# Designing a minibinder against RecO

The target was the DNA repair protein RecO from Actinomycetota.

Target sequence: MSLYRDQGVVLRTMRLGEADRIVTLVTPGHGKVRAVVKGVRKTKSRFGARLEPLSHVALLCWQGRELDVVTQAEVLDHFRILREDLSRLSRATAMLEAVDQVAQERQANARLYEMLVGALRALAARDAPLVVPAFFWKLLALEGYQPLLDACAVCGVGEPLVAFDLSEGGTLCRSCRRGVAVSPQALDLVRRILGGDLAGALDEPAGPATHEVERLASQALEHHLERRLRTLRLVERT

Starting binder sequence: MSKEQKKLRKELKKAKRKAQKLLDLAYEEIEKLHKEGKDGEFAQKLFDISEVLVGFIQQINKIDDEYFKKLEEEEQ

Predicted starting complex, target first:
């Protein structure tokens, strides 16, 4: 029987018995892990409340074949600020769901873990409209999705670019236009997010351009994952 | 639901409760053996059994949620 230590963010839980749960976490050293958590009514394993979705934790686990068991858990960050704000909670939940879709079981991906923790901290520090869209674009980049933003994906002209085609993975001019309409302001924000001005983009106040970027990021992520994320619809409401 | 379906559901709930009791006992013994520095082959076999028990409980939960609860709702 092997023990290991790691950190993790709880992505989701599911019922096992009256008090016991199975939690799913993303970890830097062990990838996506499923583990049994003994219920709060048990005298020695009373950290089920510590292991609710969104919690950032340090763990000691018994390693199983397909299912681990949490033996110790300490909270690194509950993200209370996110939990007390329904809008930020919904946005944090959307990021958790996206990571749950992308993360591979038992295959270490420290970069994915670090991106998620960083995005949750940024969202906790300020309710910036573009934290989640920026996370989605960076997640897509990690998955090898590199959008063409500087020229028409069909004919190569540089401007004006007025649409984004999810299948082509890039912008289109008026003559080639199809897919999602994109304003110049929204396109500029996506370029800044992916082109090294993330801090500047995160300062952008909520408005039509940030709503366009949020919708586009959600649509691009959904297209890539070939599945619909229920929480992405909630994040798109402003 | 038929009488046979209601009986099956009841028997699955009984089996689930017995599996949960055994799961609790297995985890308690594994933890005890580990604390005593005795977590060898026996502790590993109990851990392997515990994983099977969790899977069994999950399948019963799934059948109840996806089938029996839906049948019960449709009859109302």
């Amino acid at each position: 029987m092997s023990l290991y230590r790691d950190q993790g963010v709880v992505l989701r839980t599911m019922r096992l018995g009256e008090a016991d749960r199975i939690v799913t976490l993303v970890t830097p050293g062990h990838g996506k892990v499923r583990a049994v958590v003994k219920g709060v009514r048990k005298t020695k394993s009373r950290f089920g409340a510590r292991l609710e979705p969104l919690s950032h934790v340090a763990l000691l686990c018994w390693q199983g074949r397909e299912l681990d068991v949490v033996t110790q858990a300490e909270v690194l960050d509950h993200f209370r600020i996110l939990r007390e704000d329904l809008s930020r909670l919904s946005r944090a939940t959307a990021m958790l769901e996206a990571v749950d879709q992308v993360a591979q079981e038992r295959q270490a991906n420290a970069r994915l873990y670090e991106m998620l923790v960083g995005a949750l901290r940024a969202l906790a520090a300020r309710d910036a409209p573009l934290v989640v869209p920026a996370f989605f674009w960076k997640l897509l980049a990690l998955e090898g999705y590199q959008p063409l933003l500087d020229a028409c994906a069909v004919c190569g002209v540089g401007e004006p670019l007025v649409a984004f085609d999810l299948s082509e993975g890039g912008t289109l001019c008026r003559s080639c236009r199809r897919g999602v309409a994109v304003s110049p302001q929204a396109l500029d924000l996506v370029r800044r997010i992916l082109g090294g001005d993330l801090a500047g983009a995160l300062d952008e106040p909520a408005g039509p351009a940030t709503h366009e970027v949020e919708r586009l990021a959600s649509q691009a992520l959904e297209h890539h994952l070939e599945r619909r994320l229920r929480t992405l619809r909630l994040v798109e409401r402003t | 639901m038929s009488k046979e379906q209601k009986k099956l559901r009841k028997e699955l709930k009984k089996a689930k409760r017995k599996a949960q009791k055994l799961l609790d006992l297995a985890y308690e013994e594994i933890e005890k053996l580990h604390k005593e520095g005795k977590d060898g082959e026996f502790a590993q076999k109990l851990f392997d059994i515990s994983e099977v028990l969790v899977g069994f409980i999950q399948q019963i939960n799934k059948i109840d949620d996806e089938y029996f609860k839906k049948l019960e709702e449709e009859e109302q």

All structures and binding outcomes described here were predicted by computation rather than measured.

## Mutant 1

Under the binder mutations F47→H/E51→L/V54→M/Q58→V, predicted binding was far worse. In the binder's second helix, F47 had rested against target M1, W62 and V69, while E51 had hydrogen-bonded to the backbone of target loop R65–L67. Binder V54 and Q58 had covered aliphatic side chains on the target's strands. The mutant could not be placed reliably, so the starting design remained the incumbent.

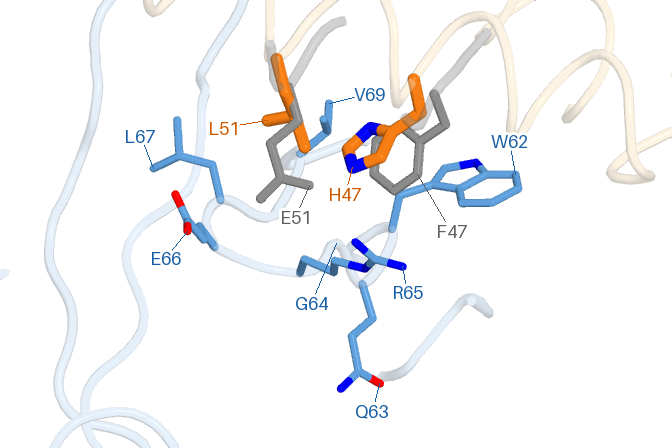
Binder F47→H/E51→L beside target W62–L67 and V69, with old side chains gray, new ones orange and target residues blue. Dashes in these pictures mark polar contacts in a single prediction; the description keeps to bonds found in a majority of the models.

## Mutant 2

I30→Q/E51→L/D65→G was classified as strongly affinity-reducing in the prediction. Binder I30 had touched target M1 and W62, and binder D65 had formed a salt bridge with target R15. No dependable binding mode emerged, perhaps because glycine cannot form that bridge and leucine cannot replace glutamate's hydrogen bonds.

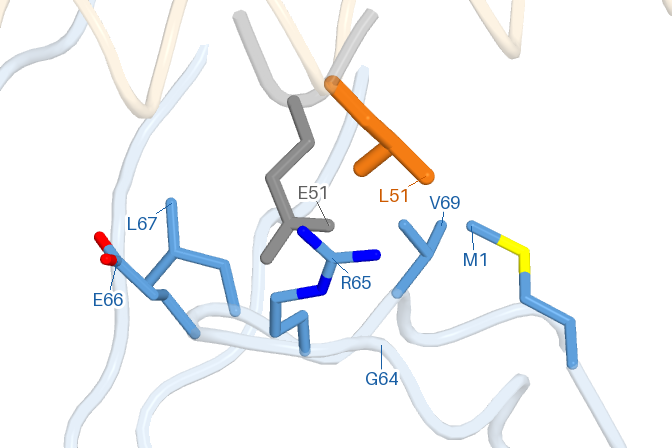
Binder E51→L near target G64–L67 and V69.

## Mutant 3

The D24→L/K35→L/D39→S/D65→R variant was predicted to bind far worse. Binder D24 and D65 had paired with target K38 and R15, respectively, and binder D39 had touched target M1. Removing these acids and putting a positive charge near target R15 probably spoiled the charge match, although the new geometry was uncertain.

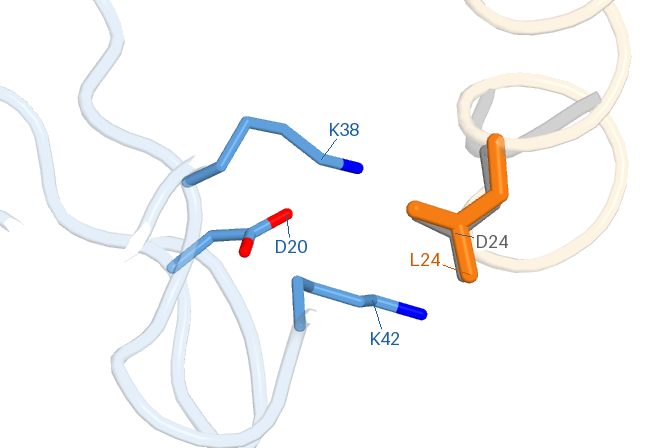
Binder D24→L, overlaid on the incumbent's pose, near target D20, K38 and K42.

## Mutant 4

Under H34→S/F47→L/E51→D/D65→L, modelled binding was much weaker. The binder gave up the H34 ring that had met target L3, along with its F47 ring and D65 charge. Aspartate kept the charge at binder position 51 but shortened its reach. Without a trustworthy complex, the cause remained unclear.

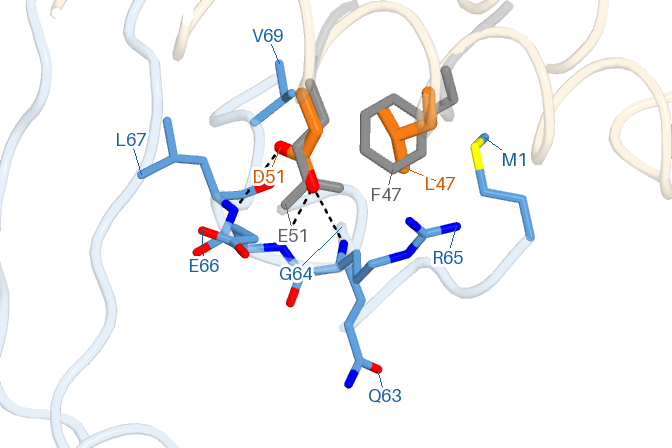
Binder F47→L/E51→D beside target M1, Q63–L67 and V69.

## Mutant 5

Q20→S/E31→Q/I57→M was classified as affinity-enhancing in the prediction and became the incumbent. Binder S20 kept the hydrogen bond to target D20, and binder M57 still lay against target L16. Binder Q31 settled against target W62, which the glutamate had only grazed.

Elsewhere, binder N61 gained a hydrogen bond to the backbone of target R15, and binder D24 no longer sat close to the like-charged target D20. These changes may have outweighed binder E51's lost bonds to the backbone of target E66 and L67.

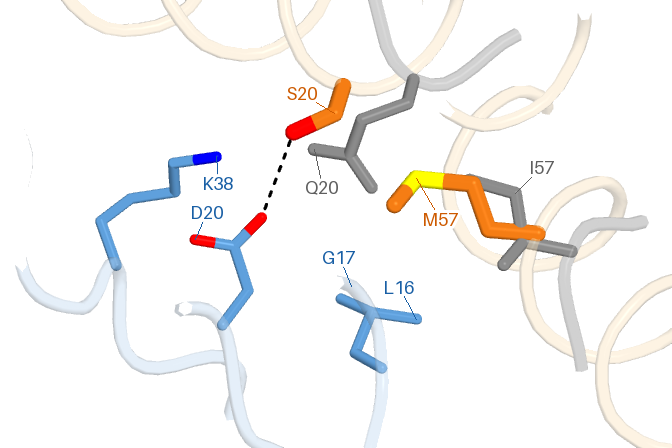
Binder Q20→S/I57→M with target L16, G17, D20 and K38.

## Mutant 6

The K16→E/E51→Y/D65→Y variant was expected to bind far worse than the new incumbent. Binder E16 touched target G17, and binder Y51 engaged target E66 and L67. However, target R15 lost both its salt bridge to binder position 65 and its side-chain contacts with binder N61, plausibly costing more than the new packing returned.

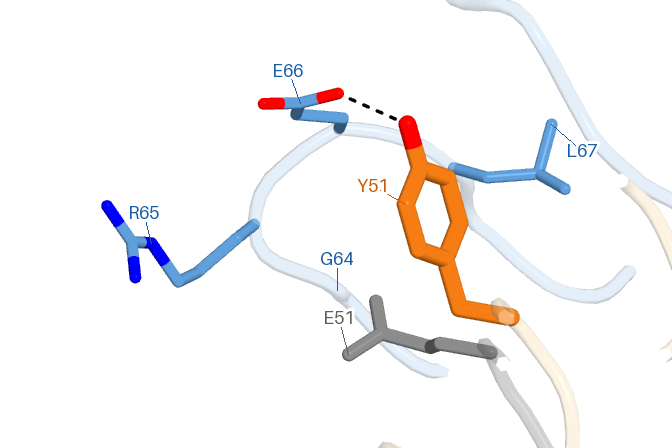
Binder E51→Y beside target G64–L67.

## Mutant 7

Under E28→Q/I30→E/M57→F/N61→M, computed binding fell sharply. The mutations removed binder E28's salt bridge to target R41 and the binder amide that had bonded to target R15 and L16. They also placed a charge where binder I30 had met nonpolar surface. Any of these could have mattered, as the mutant's placement was unresolved.

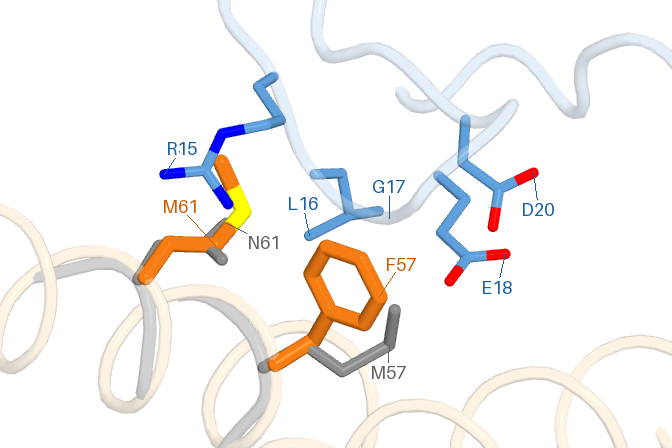
Binder M57→F/N61→M, superimposed on the incumbent's pose, near target R15–E18 and D20.

## Mutant 8

L23→F/D24→N/E28→D was predicted to be strongly affinity-reducing. Binder F23 gained contact with target D20 and V36. Binder N24 touched target K38 without a salt bridge, while binder D28 paired with that lysine instead of target R41. Binder N61 also lost a hydrogen bond to target R15. Extra packing apparently did not compensate for the rearranged polar contacts.

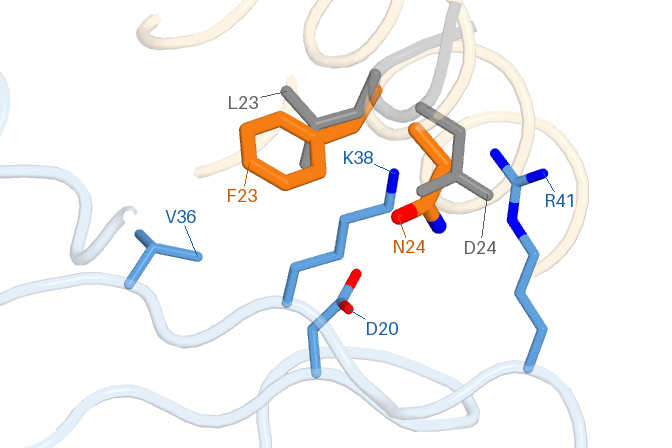
Binder L23→F/D24→N among target D20, V36, K38 and R41.

## Mutant 9

For R17→N/Q31→G/V54→M/M57→H, the modelled interface bound far worse. Binder V54 and M57 had shared target L16, and binder Q31 had leaned on target W62. Changing the shape and polarity of this cover may have disrupted it, but no reliable structure showed how.

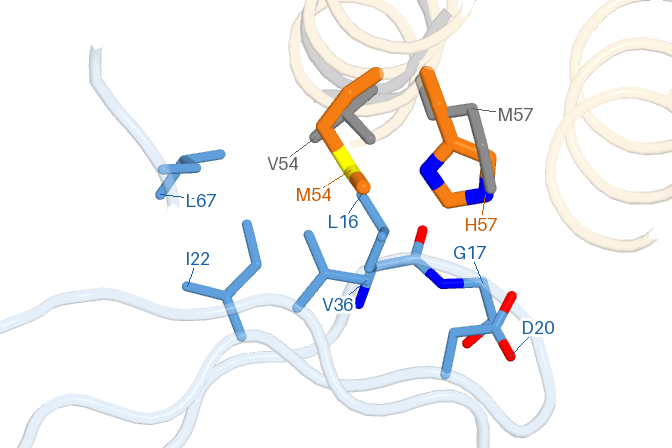
Binder V54→M/M57→H, laid over the incumbent's pose, near target L16, I22, V36 and L67.

## Mutant 10

Under K16→Q/A26→L/E51→M/N61→D, predicted binding was better, and all these mutations were carried forward. Binder Q16 touched target G17 and removed a positive charge near target R15, probably easing repulsion. Binder M51 traded a hydrogen bond to the backbone of target R65 for nonpolar contact with target L67.

Binder D61 bonded to the backbone of target G17 instead of R15 and L16, a suitable role for a carboxylate. Binder position 26 made no lasting target contact before or after. No single mutation could be credited.

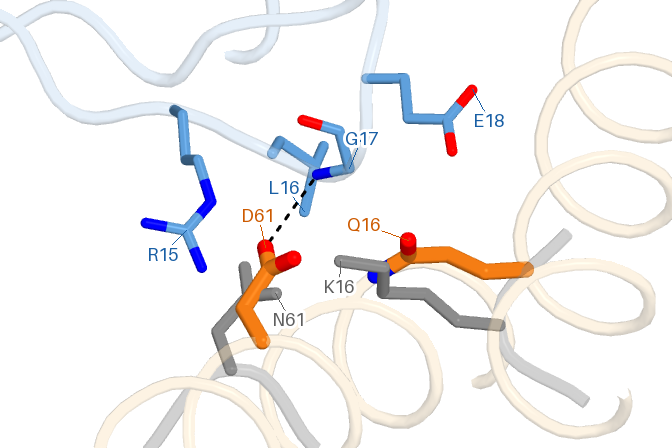
Binder K16→Q/N61→D beside target R15–E18.

## Mutant 11

The prediction classed F47→N/M51→E/V54→L as strongly affinity-reducing. Binder N47 retained target M1 but lost target W62, G64 and V69, while binder L54 lost target L16. Binder E51 regained its bond to the backbone of target R65, which seemingly could not offset the reduced hydrophobic cover.

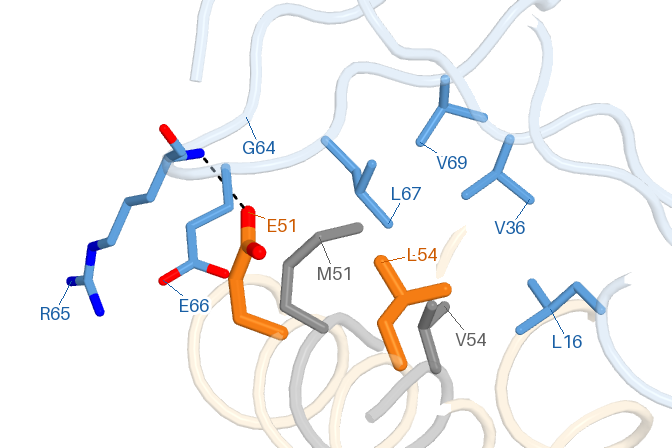
Binder M51→E/V54→L with target L16, V36, G64–L67 and V69.

## Mutant 12

The Q16→L/R17→H/Q44→A/V54→M variant was computed to bind far worse. Binder R17's salt bridge to target E18 disappeared, as did binder Q44's hydrogen bond to the backbone of target M1. Like leucine before it, binder M54 lost target L16, suggesting that compact valine fitted this site better than longer side chains.

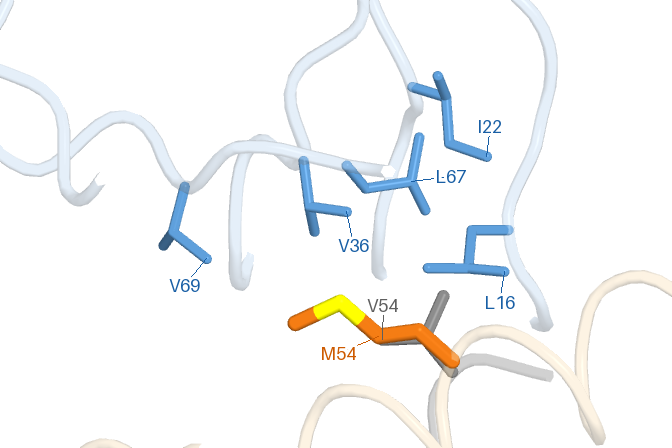
Binder V54→M amid target L16, I22, V36, L67 and V69.

## Mutant 13

Under K13→N/L23→I/A43→I/Q44→V, expected binding was much poorer. Binder L23 had rested on target K38, and binder A43 had only brushed target M1. Valine could not reproduce binder Q44's hydrogen bond, and the neighboring isoleucine may have added crowding, though the complex was too uncertain to tell.

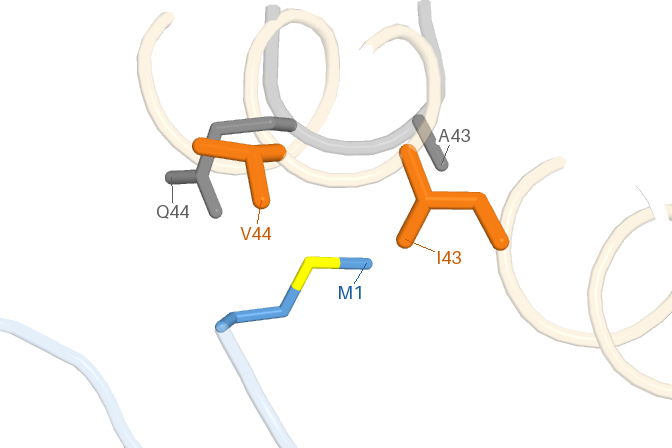
Binder A43→I/Q44→V, overlaid on the incumbent's pose, beside target M1.

## Mutant 14

Y27→I/I30→G/F47→K was modelled as strongly affinity-reducing. The binder shifted: its I27 reached target W62 and T71, its K47 bonded to the backbone of target Q63, and its G30 scarcely met target W62. Binder Q44 and V54 lost target M1 and L16, respectively. The original large hydrophobic residues may therefore have helped position both helices.

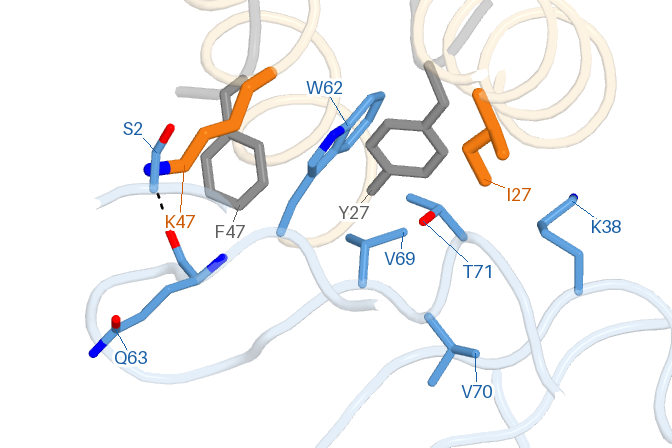
Binder Y27→I/F47→K near target K38, W62, Q63, V69 and T71.

## Mutant 15

For D24→W/Y27→F/H34→I/M57→V, the interface was predicted to bind far worse. Binder W24 spread across target D20 and V36–K38, binder F27 and I34 touched target W62, and binder V57 kept target L16. However, the salt bridge to target K38 vanished, along with binder S20's hydrogen bonds to target D20 and K38. The bulky tryptophan may have displaced this polar network.

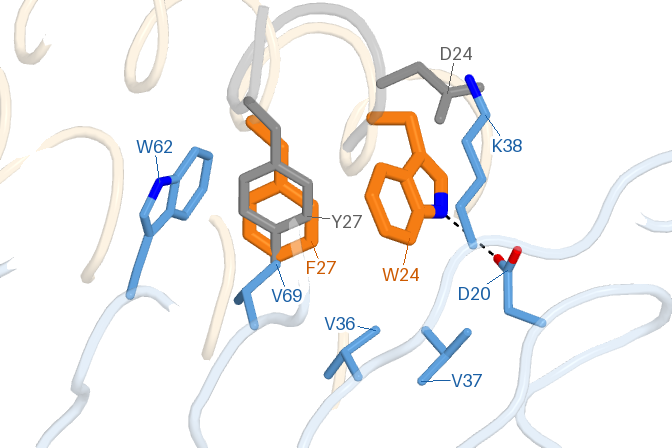
Binder D24→W/Y27→F with target D20, V36–K38, W62 and V69.

## The final design and what the target favored

Mutant 10 was best overall, with far better predicted binding than the start. It combined Q20→S/E31→Q/I57→M with K16→Q/A26→L/E51→M/N61→D.

Final binder sequence: MSKEQKKLRKELKKAQRKASKLLDLLYEEIQKLHKEGKDGEFAQKLFDISMVLVGFMQQIDKIDDEYFKKLEEEEQ

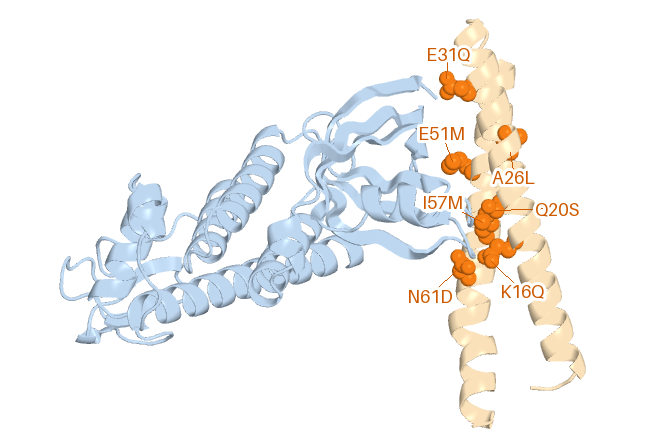
The whole final complex, with the target pale blue, the binder pale orange and side chains that differ from the start as orange spheres.

Because mutations always came in groups, preferences at single positions remained inferences. The predictions favored a hydrophobic center, with binder Y27, I30 and F47 covering the target surface around W62 and V69. Alongside it, binder M51, compact V54 and M57 covered target L67, V36 and L16.

Around this center, they favored matched polar partners. Binder D24, D65 and R17 formed salt bridges with target K38, R15 and E18, respectively. Small, polar binder S20 bonded to target D20 and K38, while binder Q44 and D61 bonded to the target backbone at M1 and G17. Neutral binder Q16 avoided a like charge near target R15.

The predictions disfavored combinations that replaced binder F47, lengthened binder V54, made binder I30 polar or tiny, or removed the binder's Q44 amide or its D24 and D65 acids. New aromatic bulk also fared poorly when it came at the cost of established polar contacts.